Client: Here is the target, a SnoaL-like domain-containing protein from Alphaproteobacteria: MTMKIAQAVFALILMGTGTALADTKVLDRHGVTIKAGDLEGVMADYAPDAVVVTPPGAMSPTGVFAGKDVRKLFAILTNKENNPAVRTMETRYVKVNADTTIMHWVQHKGTPKQVSGHDVFVIRGGKILFQTVSIDPPKK

And the starting minibinder: SEEEEEEYKFEKEILDIVKYAAQSAARDNPEMRREVRRVLRTSPLETAEDVKEAIKKLFKILVDHGIPLSFI

Where do they meet?

Consultant: Binder helix 1 lies against the target's G57–P61 loop and the helix bearing K72 and I76. Helix 3 meets target E81–P84, and the C-terminal tail reaches target H30, W105 and V133. All structures and outcomes here are computed, with binding changes reflecting how a structure prediction rates each variant's interface.

Client: What happens with F10L and F71N?

Consultant: Predicted binding is sharply reduced. Binder position 10 leaves target A75. In the tail, N71 keeps target W105 but loses V133 and I135, plausibly because a small amide covers greasy surfaces poorly.

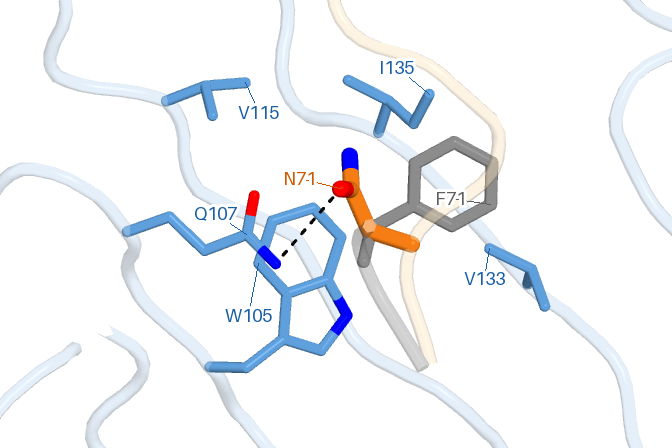
F71N beside target W105, V133 and I135, with the old side chain gray, the new orange and the target blue. In every panel, a dashed line is a polar contact in that particular model; the text counts only contacts that most of the models share.

Client: And F59V with S70G?

Consultant: The calculation sees little difference, so the starting design remains the current lead. In binder helix 3, valine keeps target N82 but gives up I76 and N83. Glycine drops the serine's hydrogen bond to target N83, while its backbone still bonds to Q107.

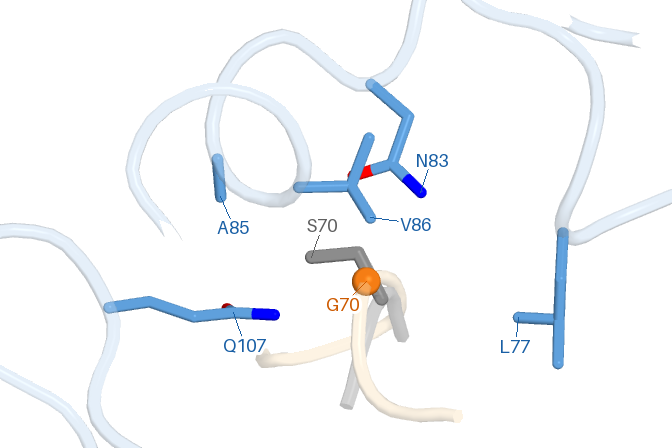
S70G near target N83 and Q107.

Client: How about A21E and F71H?

Consultant: They bring a large predicted loss. Binder E21 still touches target M59, but puts a charge beside that nonpolar side chain. H71 retains only target I135, and binder L69 and S70 lose contacts too. Either mutation could be responsible.

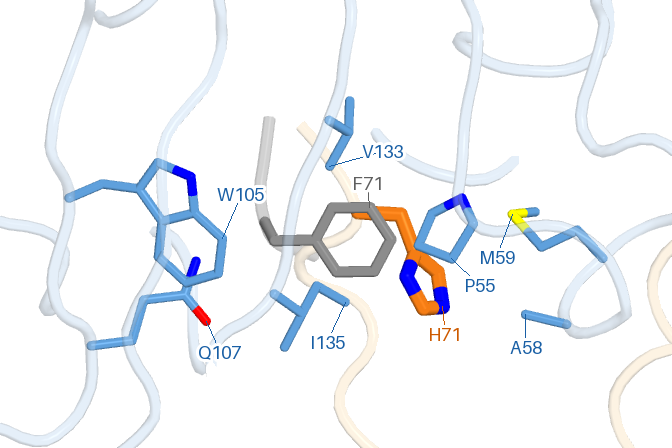
F71H with target W105, V133 and I135.

Client: What do K56H and S70T do?

Consultant: Predicted binding is essentially unchanged. Histidine gives up helix 3's salt bridge to target E81, and threonine loses the bond to target N83 while keeping the backbone bond to Q107. Neither lost interaction appears essential here.

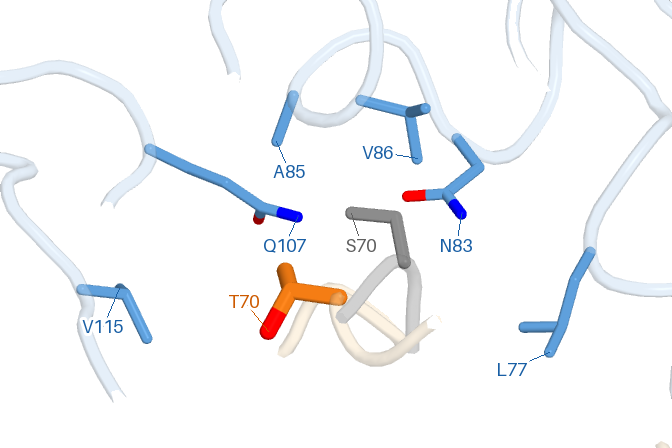
S70T alongside target N83 and Q107.

Client: What about I17L with L69V?

Consultant: The modelled interaction gets weaker. In helix 1, L17 holds target K72 and I76 but trades M59 for F65. The shorter V69 in the tail also leaves target M59, so uncovering that methionine may be the cost.

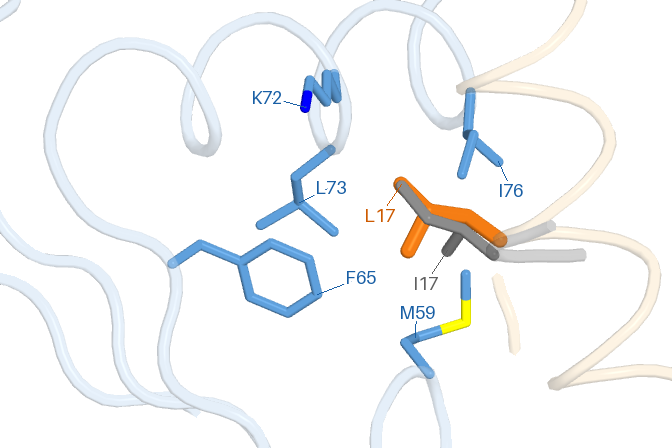
I17L among target M59, F65, K72 and I76.

Client: And F10H with A21K?

Consultant: The calculation strongly disfavors them. Binder H10 only grazes target A75, where phenylalanine rested. K21 still meets target M59, but binder L69 no longer does. That also happens in the A21E step, suggesting that long, charged side chains crowd this spot.

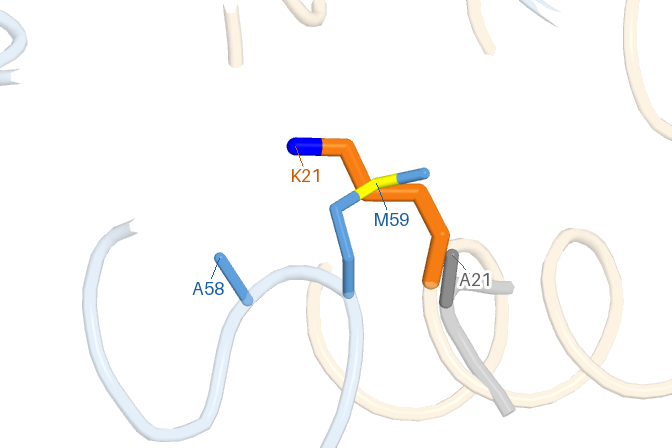
A21K next to target A58 and M59.

Client: How do Y20E and S70D fare?

Consultant: Predicted binding falls steeply. Binder Y20 had lain along target G57–P61, and S70 had bonded to N83 and Q107. With the two acids, the binder cannot be placed reliably, so their contacts are unknown.

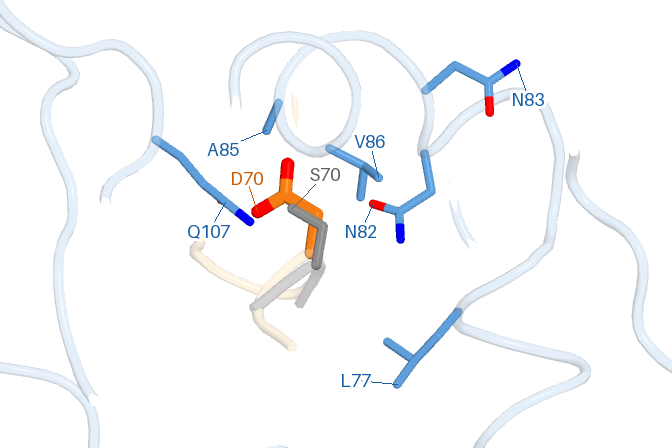
S70D with target N83 and Q107.

Client: What about I17F and Y20S?

Consultant: The modelled interaction gets much weaker, and the binder's position is uncertain. Phenylalanine may be too bulky for isoleucine's place among target M59, K72 and I76, while serine is probably too small to cover the loop as tyrosine does.

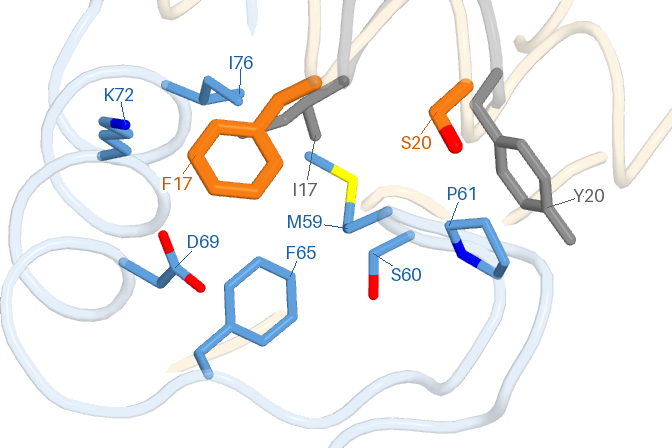
I17F and Y20S with target M59, S60, P61, K72 and I76.

Client: And Y20L with I55K?

Consultant: That is a heavy predicted loss, with no dependable arrangement to inspect. Leucine lacks tyrosine's flat face for the target loop. Binder I55, in helix 3, only brushed target N82, so lysine might instead disturb the binder's own fold.

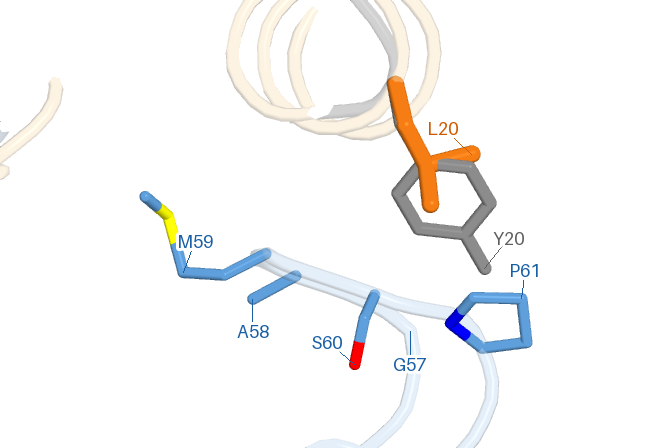
Y20L by target G57–P61.

Client: What do Q23R and I72G give?

Consultant: Predicted binding is improved, and this becomes the current lead. Binder position 23, in helix 1, has no consistent target contact before or after. At the tail's tip, isoleucine's packing on target H30 gives way to a backbone hydrogen bond to it. Binder I17 gains target F65 and F10 gains R71 and K72, although V63, P68 and S70 each lose a contact. Glycine may let the tail settle differently, but neither mutation is tested alone.

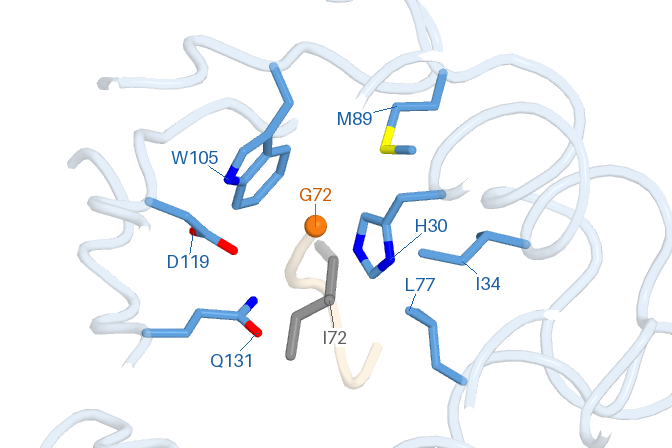
I72G near target H30, W105 and D119.

Client: On that lead, what about Y20H and F71Y?

Consultant: They are strongly disfavored by the calculation. Binder H20 bonds to target A58's backbone and touches S60, covering less loop than tyrosine. Binder F71 now sits against target L73, F74, L77 and V133; Y71 loses F74 and adds T54, P55, M59 and I135. Its hydroxyl may suit that greasy pocket poorly despite the wider contact.

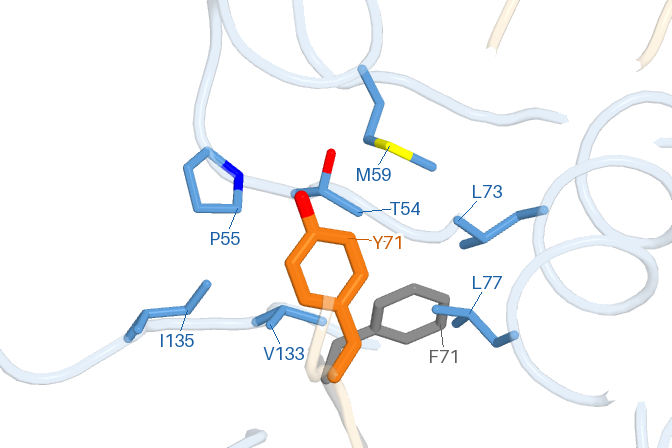
F71Y among target T54, M59, L73, L77 and V133.

Client: And S24N with G72Q?

Consultant: The result is a predicted loss. In helix 1, N24 keeps serine's bond to target G57's backbone. Binder Q72 keeps its backbone bond to target H30 and adds packing on H30, M89 and M103, while binder A21 leaves target M59. These contacts offer no clear explanation.

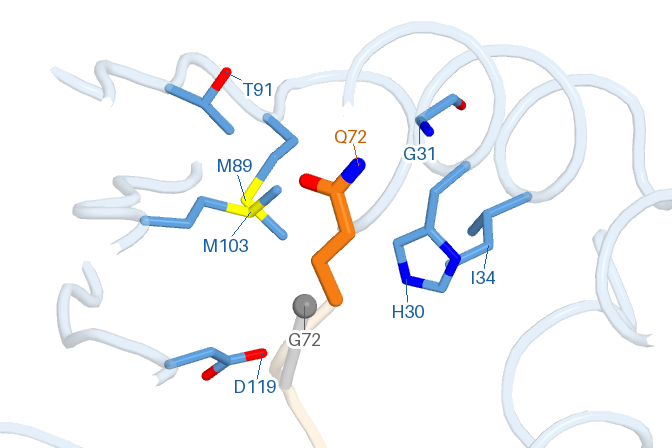
G72Q with target H30, M89 and M103.

Client: What happens with V18S and Y20H?

Consultant: Predicted binding is reduced. In helix 1, serine hardly reaches target I76, which valine packed against. Binder H20 holds target M59–P61 but loses G57 and A58. Both changes plausibly leave target surface uncovered.

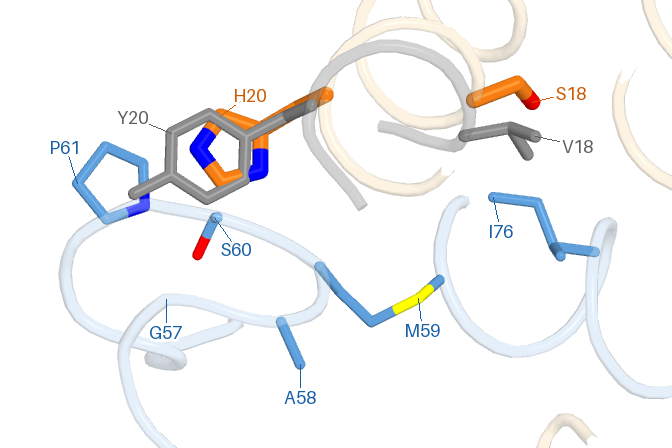
V18S and Y20H with target G57–P61 and I76.

Client: How about F59M and V63N?

Consultant: The modelled interaction gets stronger, making this the current lead, with Q23R and I72G retained. Binder M59 packs on target I76 and N82 as phenylalanine did. Binder V63 only skimmed N82, whereas N63 hydrogen-bonds to its backbone. That bond is a plausible source of the gain, though methionine may contribute.

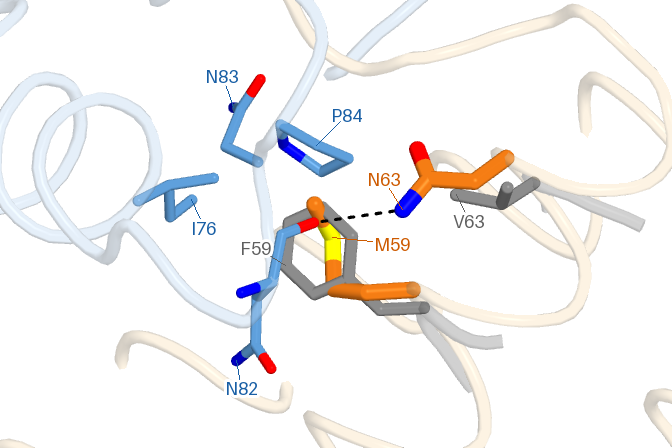
F59M and V63N beside target I76 and N82.

Client: What do E13Q and P68D do?

Consultant: They cause a large predicted loss. In helix 1, Q13 turns the salt bridge with target K72 into a neutral hydrogen bond. Binder D68 leaves target V115 for A85 and a bond to H108, and binder F71 loses target F74. Removing the rigid proline may unsettle the tail.

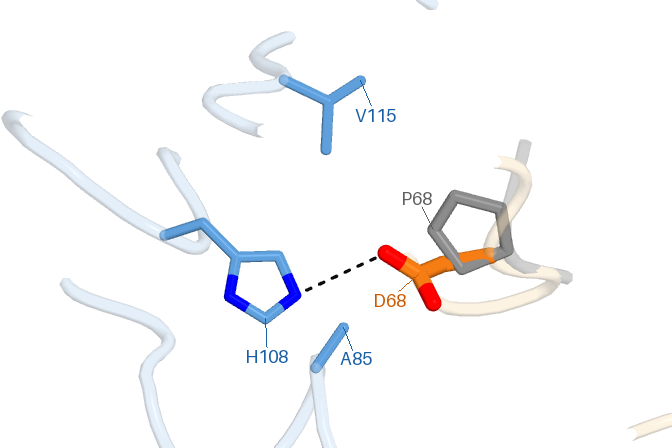
D68 from the P68D mutation with target A85, H108 and V115.

Client: And E13Q with K56R?

Consultant: The calculation disfavors that pair. Binder Q13 again hydrogen-bonds to target K72 without a salt bridge, and R56 touches target E81 but loses lysine's bridge. Since the earlier K56H step tolerates that loss, E13Q is the likelier cause.

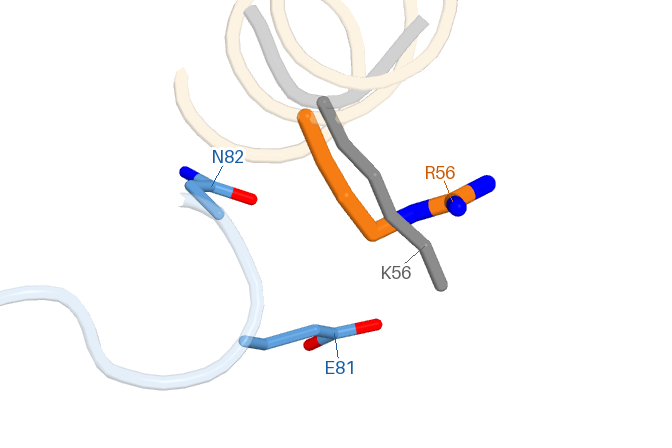
K56R near target E81 and N82.

Client: What about K56G and L69Y?

Consultant: Predicted binding goes down. Binder G56 abandons target E81 and may destabilize helix 3. Binder Y69 bonds to target N82's backbone but loses leucine's packing on target M59 and I76 and its backbone bond to N83, probably a poor exchange.

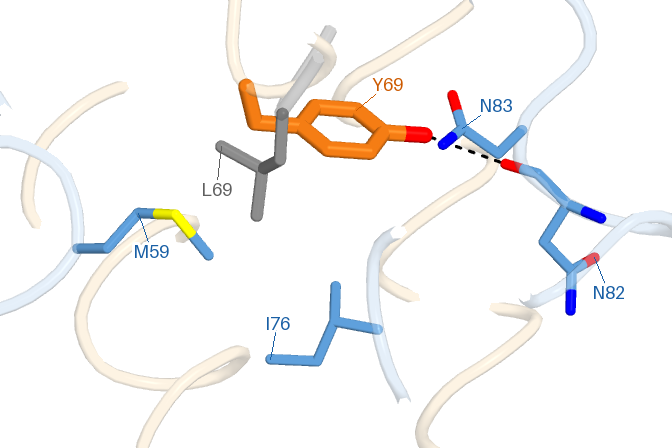
L69Y with target M59, I76, N82 and N83.

Client: Which design comes out best?

Consultant: The one carrying Q23R, F59M, V63N and I72G, with a confidently modelled interface and far better predicted binding than the start: SEEEEEEYKFEKEILDIVKYAARSAARDNPEMRREVRRVLRTSPLETAEDVKEAIKKLMKILNDHGIPLSFG

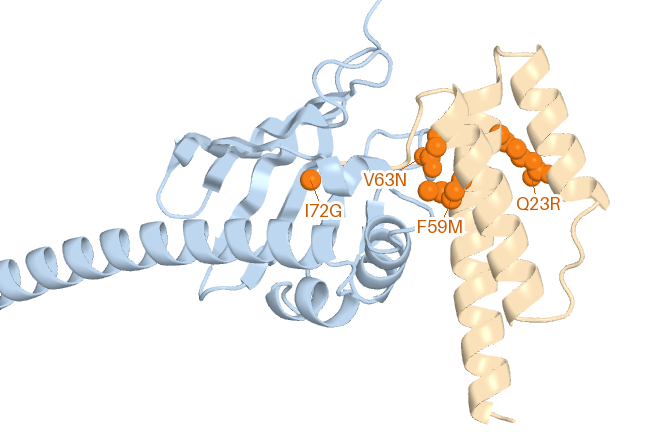
The final complex, target pale blue and binder pale orange, with side chains that differ from the start as orange spheres.

Client: So what does this target want?

Consultant: Mutations come in pairs, so single-position preferences are inferences. On binder helix 1, the predictions favor tyrosine at 20 along target G57–P61, a small A21 beside target M59, and an acid at 13 facing target K72. Nonpolar F10, I14, I17 and V18 cover the helix around target I76.

On helix 3, they favor methionine at 59 with asparagine at 63, which bonds to target N82's backbone. In the tail, they favor P68, L69 against target M59 and I76, F71 in the hydrophobic pocket, and G72, whose backbone bonds to target H30 and D119.

Binder positions 56 and 70 tolerate some substitutions. The changes to avoid, by these predictions, are replacing Y20, adding polarity at 71, putting a long charged side chain at 21, and neutralizing E13.